The target is a DinB family protein from Chryseobacterium: MIPSINGLANILKLNEKLFINALENITHEHTNDRLSEHNNPVNWLTNHILWGRYEILNLLGKSNETNPYTDLFKNFKPYDEEIEFNQIEYIKEEWSKMVLLISEALETATEEQLAEEPKSVTPMGIPTKFGNLSFLVWHENYHLGQLAFLKKYYTEEAMKFF

The starting binder is a nanobody, numbered sequentially along its chain: QVQLVETGGGSVQAGDSLTLSCAASERTYSFFAMGWYRQVPGKEREPVAALNSLDGNTNYADSVEGRFTISRDNAKNTMYLRMSSLKPEDTAVYYCAATLDVDYRGEFDYWGQGTQVTVSS

Here is the predicted structure of the unmutated complex.
């Protein structure tokens, strides 16, 4: 693994456990429940974090395929309760696969690859694949924090760190 | 304060092409999402096209898919809507929109003032 991504890779590795821990004791009834019309529910957050993992994998050149979660997040309208998000058990299976694929991609990433222009520049405004990787790691942590909040709200227990 | 300004509207004939531009004032970084909406007098504003900055994915309303293309020039922080094979039913005021909301759910925070597109038979 090239040293320039060690910090980002360590965060992604920590989040492998935290994502699963954030779902401990979350029931099906919790997943579509919202605290108000303003927050995204557990089913949205879990599928969106998977969307981000696929974007990281594509960025690192391990997939040229369309992100399978993209259509869930393309709507022009506020949250639509009729969207059928993937269920938590399926998401956990997908997560296990992504953990392995992302780990391999990080080990083979090169500085030359990460200096390339990305398909699209994120709001961070750094026009390199390294800039996009940095933003996507931040993005995963942002939504994981929202998920950890809901986990504590619904189960009355914090997301376990270990 | 972010302002969005549309240009490129006008009157054309059915079958013609037109390109709309949307420029953000005094901004140096990208929005999370940008899009185009349109409104016919007496009707609700409706979505036309959207671009997601995180994955580069584009969306189109069924009525314009295959005819319209949304794109962005990152260096100019400018969004475009290239409209081809225009029909009289495409006549509307076109608005650009953008968001800096990380929790983006299809709601836009910033709106332009609109530009008129008129398509004659």
């Amino acid at each position: 693994m090239i040293p320039s991504i060690n910090g980002l890779a360590n965060i992604l590795k920590l989040n492998e456990k935290l994502f699963i821990n954030a779902l401990e004791n979350i029931t099906h009834e919790h997943t579509n429940d919202r605290l108000s019309e303003h927050n995204n529910p557990v089913n949205w957050l879990t599928n969106h974090i998977l969307w981000g993992r696929y974007e990281i994998l594509n960025l690192l050149g391990k997939s040229n395929e369309t992100n399978p979660y993209t259509d869930l997040f393309k709507n022009f309208k506020p949250y639509d309760e009729e969207i059928e998000f993937n269920q938590i058990e399926y998401i956990k299976e997908e997560w296990s696969k992504m953990v392995l694929l992302i780990s391999e991609a990080l080990e083979t990433a090169t500085e030359e690859q990460l200096a390339e222009e990305p398909k699209s520049v994120t709001p961070m405004g750094i026009p390199t694949k390294f800039g996009n990787l940095s933003f996507l790691v931040w993005h995963e942590n942002y939504h994981l924090g929202q998920l950890a909040f809901l986990k504590k709200y619904y189960t009355e227990e914090a997301m376990k760190f270990f | 304060q972010v302002q969005l300004v549309e240009t490129g509207g006008g009157s054309v004939q059915a079958g013609d092409s037109l390109t709309l531009s949307c420029a953000a004032s005094e901004r140096t970084y990208s929005f999370f999402a940008m899009g185009w909406y349109r409104q016919v007098p007496g009707k609700e504003r409706e979505p036309v096209a959207a671009l997601n900055s995180l994955d580069g994915n584009t969306n189109y309303a069924d009525s314009v898919e295959g005819r319209f293309t949304i794109s962005r020039d990152n260096a100019k922080n400018t969004m475009y809507l290239r409209m081809s094979s225009l029909k009289p039913e495409d006549t509307a005021v076109y608005y650009c929109a953008a968001t800096l909301d990380v929790d983006y759910r299809g709601e836009f925070d910033y709106w332009g003032q609109g530009t008129q597109v008129t398509v004659s038979s």

All structures and outcomes here come from computational prediction, and none has been tested experimentally.

The first mutant combines F31N and D55E. In the starting binder, Phe31 grazes target Pro123, while Asp55 hydrogen-bonds to target Trp51 and Lys119 and lies near the like-charged target Glu55. Which way does predicted binding move? It deteriorates sharply. Asn31 still grazes Pro123, and the new glutamate keeps Trp51 but loses Lys119. A longer acid may fit this acidic spot poorly, though either replacement could be responsible.

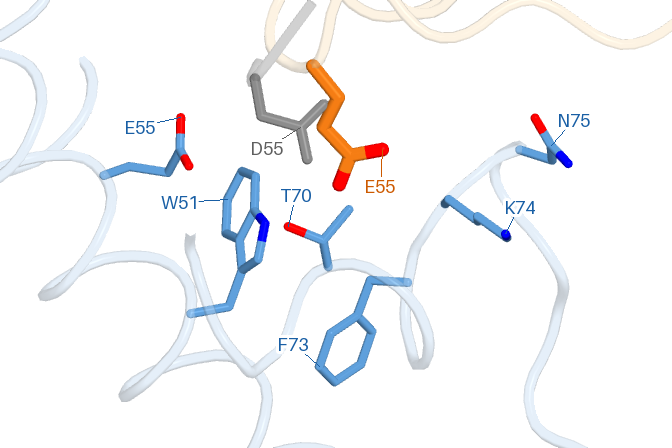
D55E near target Trp51, Glu55 and Thr70, with the old side chain in gray, the new in orange and target residues in blue. Each close-up shows one of several predicted models, with close polar atoms joined by dashes; the description keeps to bonds found in a majority of the models.

Binder Asn59, in CDR2, hydrogen-bonds to the backbone of target Lys74 and rests against Lys74 and Phe76. Would you expect N59K to destabilise the complex? No, it is predicted to stabilise it, and this mutant becomes the parent. Lys59 keeps only the Phe76 contact, while binder Tyr104 takes over from Arg105 against target Pro78. These contacts do not readily explain the gain.

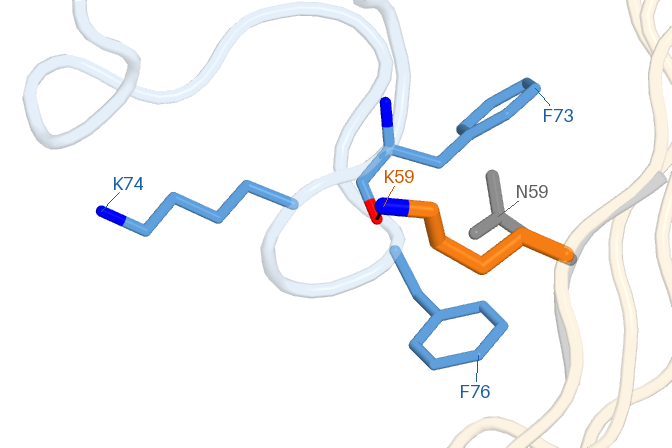
N59K near target Lys74 and Phe76, with the old binder laid onto the new pose.

In the parent, Thr28 brushes target Val121 and Gly125, Ser30 hydrogen-bonds to the Val121 backbone, and Asp103 in CDR3 hydrogen-bonds to target Asn40, Tyr142 and Gln146. What happens to affinity with T28R, S30K and D103L? Predicted affinity falls steeply, and the model cannot place the binder reliably. Leucine cannot make aspartate's side-chain hydrogen bonds, a plausible cause, but the two new positive charges in CDR1 may also matter.

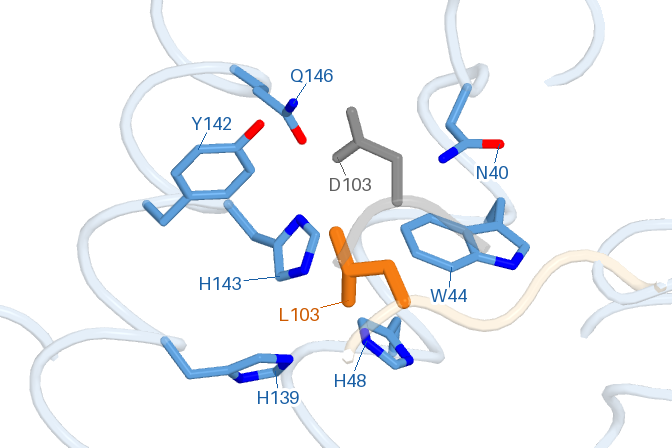
D103L near target Asn40, Tyr142 and Gln146, with the mutant laid onto the parent's pose.

Binder Phe108, in CDR3, lies against target Pro78. Does F108Y undermine what the parent does well? Yes, predicted binding is weaker. Tyr108 only skims target Asn75, and binder Tyr104 also leaves Pro78. The added hydroxyl may shift the loop away from a useful nonpolar contact.

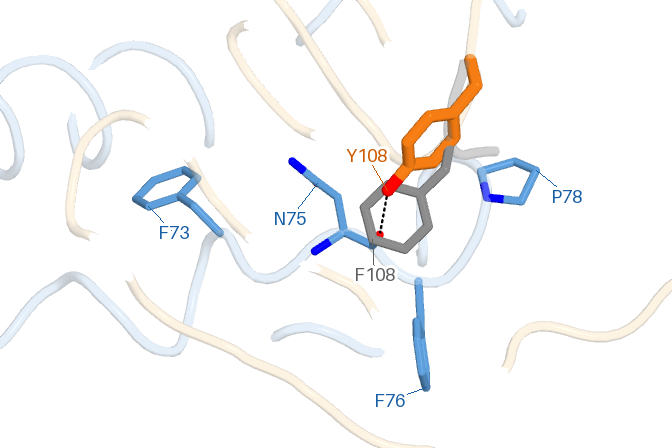
F108Y near target Asn75, Phe76 and Pro78.

The next mutant carries K59N, V102P and Y104S. Binder Lys59 touches target Phe76; Val102 sits against target Trp138 and Tyr142 and bonds through its backbone to His143; Tyr104 contacts target Trp44, His48, Leu72, Pro78 and Tyr79. In which direction does binding change? It is predicted to improve, and all three replacements pass into the new parent. The restored Asn59 regains Lys74, Pro102 keeps both aromatic partners, and Ser104 makes little contact, while binder Arg105 reaches Trp44. Proline may stiffen CDR3 and serine may give it room, but their contributions cannot be separated.

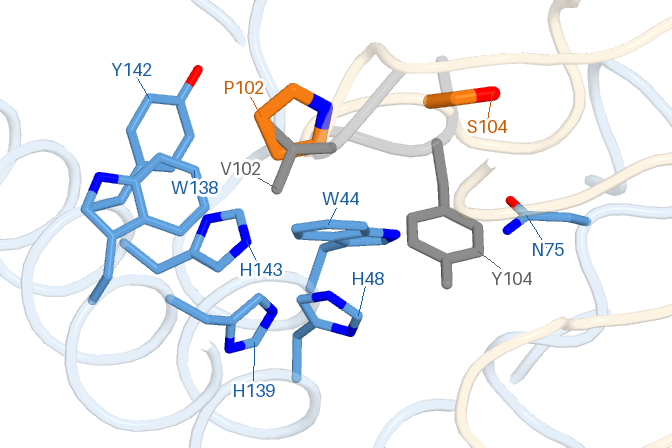
V102P and Y104S near target Trp44, Asn75, Trp138 and Tyr142.

Binder Leu54, in CDR2, nestles against target Trp51 and Phe135. Is L54F likely to destabilise the complex? Yes, the modelled complex is less stable. Phe54 adds contacts with target Glu55, Ser120, Thr122 and Leu136, but binder Ser30 and Asn74 lose their hydrogen bonds to the backbone of target Val121 and Lys119. The larger ring probably displaces its neighbours, so more contact need not mean a better fit.

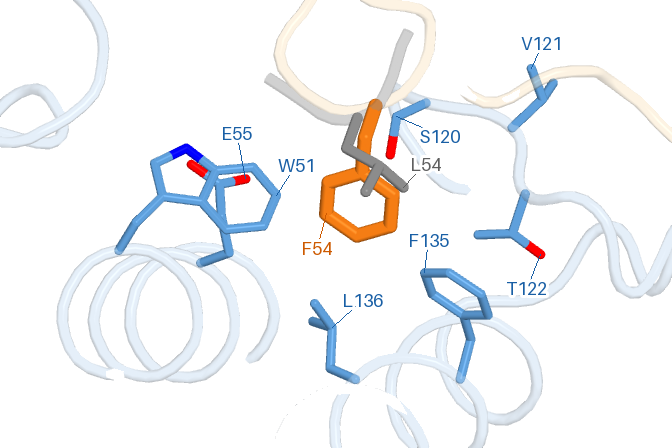
L54F among target Trp51, Glu55, Phe135 and Leu136.

Binder Asn52 lightly touches target Trp51, Phe73 and Asn75, and Ser104 skims target Trp44 and Asn75. How does affinity respond to N52S with S104F? It is predicted to drop greatly. Ser52 remains peripheral and Phe104 presses on Asn75, while CDR1 loses contacts with target Val121 and Pro123. The ring may tilt the binder, although this mutant alone cannot assign the blame.

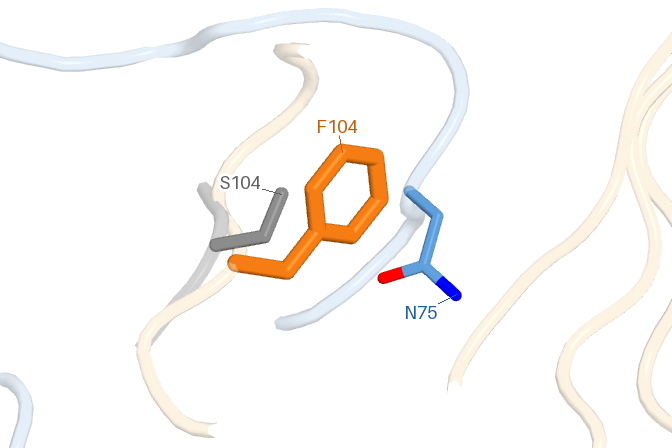
S104F beside target Asn75.

Binder Asp55 now hydrogen-bonds to target Trp51 and Thr70, and Arg105 rests on target Asn40 and Trp44, near the positive Arg34. Do D55E and R105E together undercut the parent? Yes, predicted binding is far weaker. The glutamate at 55 keeps Trp51 but loses Thr70, and Glu105 leaves its site for target Pro78. Any relief of charge repulsion at 105 seems outweighed by the lost contacts.

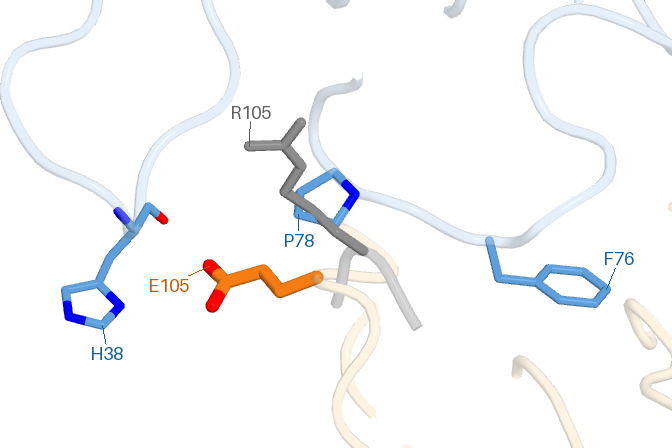
R105E near target His38, Phe76 and Pro78, with the old binder laid onto the new pose.

Now S104F is made alone, replacing the serine that skims target Trp44 and Asn75. Does binding go up, go down or stay level? In the prediction it goes far down. Phe104 again meets Asn75, and the same CDR1 contacts disappear, so this replacement suffices without N52S. Earlier parents accommodated tyrosine here, but the loop containing Pro102 may no longer seat a ring well.

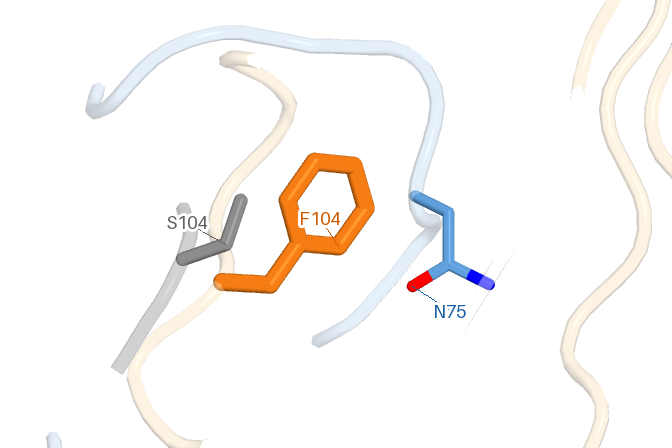
S104F, as a single replacement, beside target Asn75.

Binder Asp55 bonds to target Trp51 and Thr70 while sitting near the negative target Glu55. Would D55T destabilise the complex? Yes, computed stability declines. Thr55 touches Trp51 and Glu55 but makes neither of the old hydrogen bonds. Removing the charge is apparently not enough when no new bond compensates.

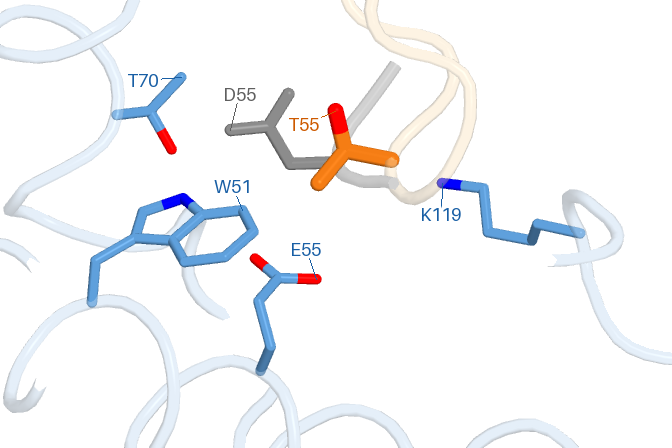
D55T near target Trp51, Glu55 and Thr70.

Another mutant pairs T28I, where the binder's threonine grazes target Val121 and Gly125, with D55N at that same aspartate. What becomes of affinity? Predicted affinity rises, and this mutant becomes the parent. Ile28 has no lasting target contact, whereas Asn55 hydrogen-bonds to target Glu55, and binder Asn57 gains a bond to target Lys119. An amide can donate a hydrogen bond to the acid that aspartate would repel, making D55N the likelier contributor, though it is not tested alone. The backbone bond between binder Ser30 and target Val121 disappears here too, so it seems dispensable.

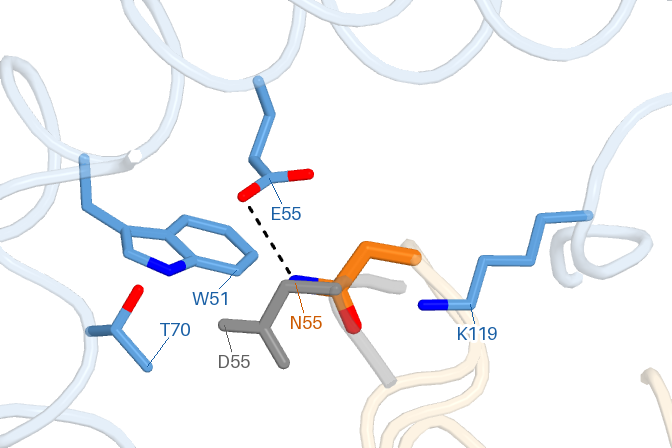
D55N near target Trp51, Glu55, Thr70 and Lys119.

In CDR1, binder Tyr29 lies on target Val121 and Gly125, and Ala33 touches target Asn75. Do Y29T and A33Q erode the parent's performance? No, the mutant is predicted to keep pace, and the parent stays. Thr29 retains only Val121, while Gln33 hydrogen-bonds to the Asn75 backbone. A small loss and a small gain may cancel, or both positions may simply be tolerant.

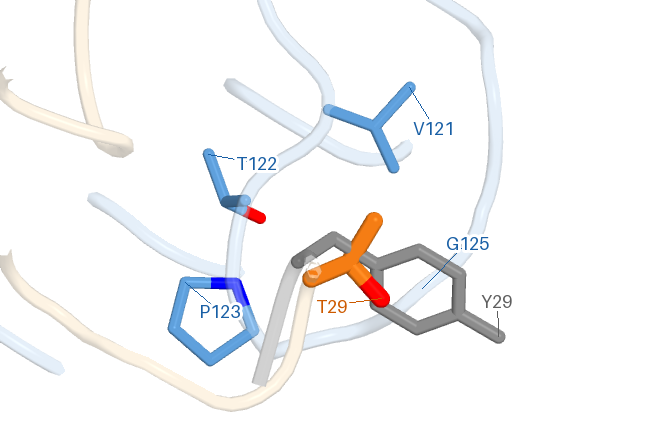
Y29T near target Val121, Pro123 and Gly125.

Binder Arg105, still near target Arg34, now contacts and hydrogen-bonds to target Asn40 and Tyr79. Which way does R105E alone move binding? Predicted binding deteriorates. Glu105 abandons both partners and makes just a backbone bond to target Asn75. Arginine's reach and hydrogen bonding appear to be worth more than avoiding the nearby positive charge.

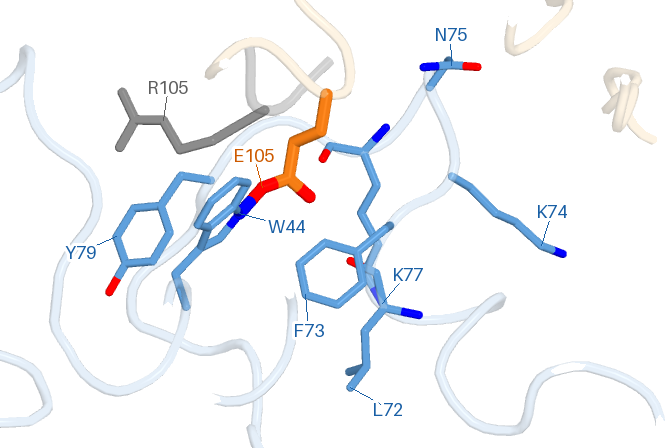
R105E near target Trp44, Asn75 and Tyr79.

Binder Phe32 fits against target Pro123, Phe135 and Trp138, while Gly56 brushes target Lys119 and Ser120. Would you expect F32W with G56S to destabilise the complex? Yes, the prediction is a less stable complex. Trp32 keeps Phe135 and reaches target His139 but loses Pro123 and Trp138. Ser56 bonds to Ser120, yet binder Asn57 lets go of Lys119. Either enlargement could be disturbing a close fit.

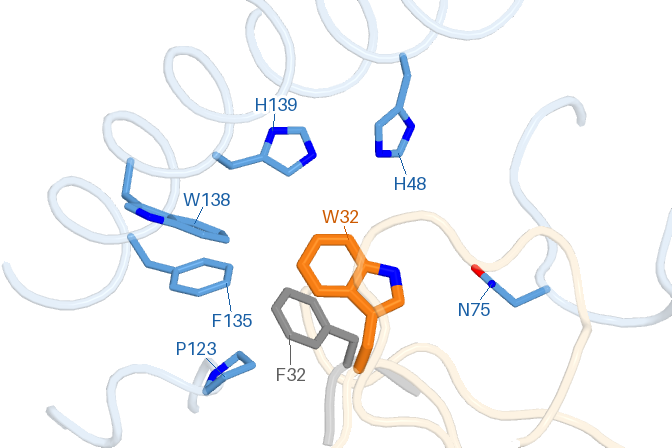
F32W among target Pro123, Phe135, Trp138 and His139.

Binder Asn55 hydrogen-bonds to target Glu55, and Gly106 lightly touches target Asn75, Lys77 and Pro78. What do N55E and G106S do to affinity? Predicted affinity falls a long way. The new glutamate touches only target Trp51, and binder Asn57 loses Lys119, although Ser106 bonds to the target backbone from Asn75 to Lys77. Charge repulsion is a likely cause, since every mutant with glutamate at 55 fares badly, but each also carries a second replacement.

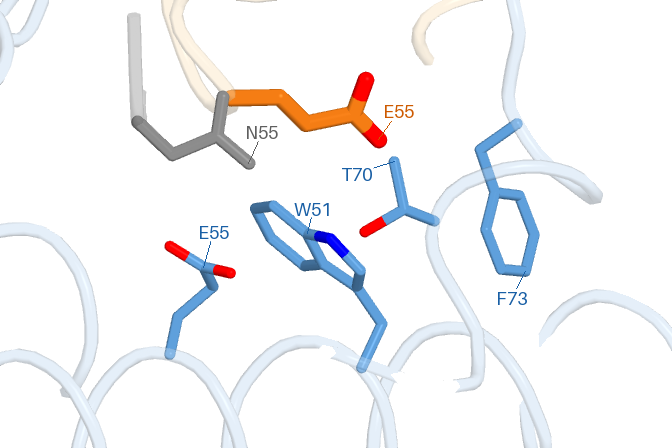
N55E near target Trp51, Glu55 and Thr70.

Binder Ser30 now only grazes target Pro123. Does S30D undermine the parent? No, predicted binding is about the same, and the parent is kept. Asp30 grazes Pro123 just as lightly, which suggests that this edge position has room for a charge.

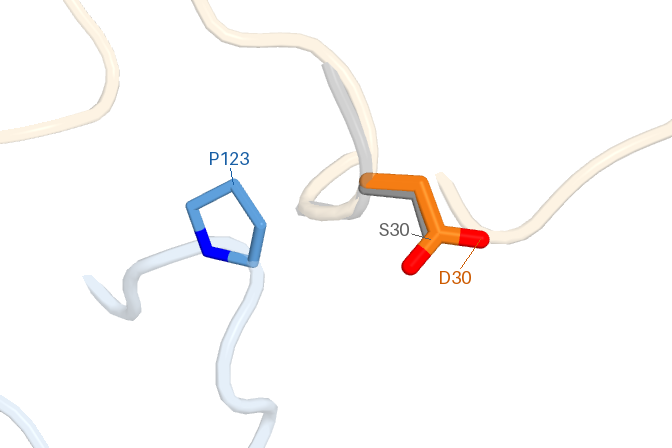
S30D beside target Pro123.

The best design carries T28I, D55N, V102P and Y104S, and is predicted to bind far better than the starting nanobody, with a confidently modelled interface: QVQLVETGGGSVQAGDSLTLSCAASERIYSFFAMGWYRQVPGKEREPVAALNSLNGNTNYADSVEGRFTISRDNAKNTMYLRMSSLKPEDTAVYYCAATLDPDSRGEFDYWGQGTQVTVSS

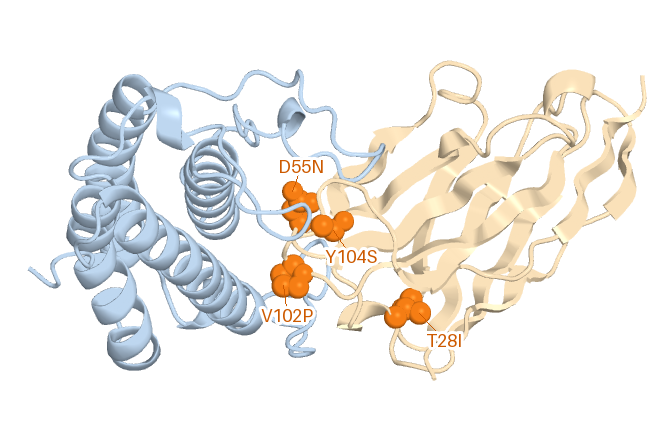
The final complex, with the target in pale blue, the binder in pale orange and side chains that differ from the start as orange spheres.

Against this target, the predictions favor nonpolar side chains of moderate size on its aromatic surface: binder Phe32 against Pro123, Phe135 and Trp138, Leu54 against Trp51 and Phe135, and Pro102 against Trp138 and Tyr142. Binder Pro47, Ala50 and Asn59 cover target Phe76, with lysine also workable at 59.

Around these, they favor well-matched polar groups: a neutral amide at binder position 55 for target Glu55, Asn57 for target Lys119, Asp103 for target Asn40, Tyr142 and Gln146, and Arg105 for target Asn40 and Tyr79. Binder Ser53 and Arg72 add hydrogen bonds to target Ser120, and positions 29, 30 and 33 appear to allow some variation.

The predictions disfavor phenylalanine at binder position 54, phenylalanine at 104 alongside Pro102, tyrosine at 108, threonine at 55 and glutamate at 105. Glutamate at 55, tryptophan at 32 and leucine at 103 also look best avoided, though that evidence comes only from combined replacements.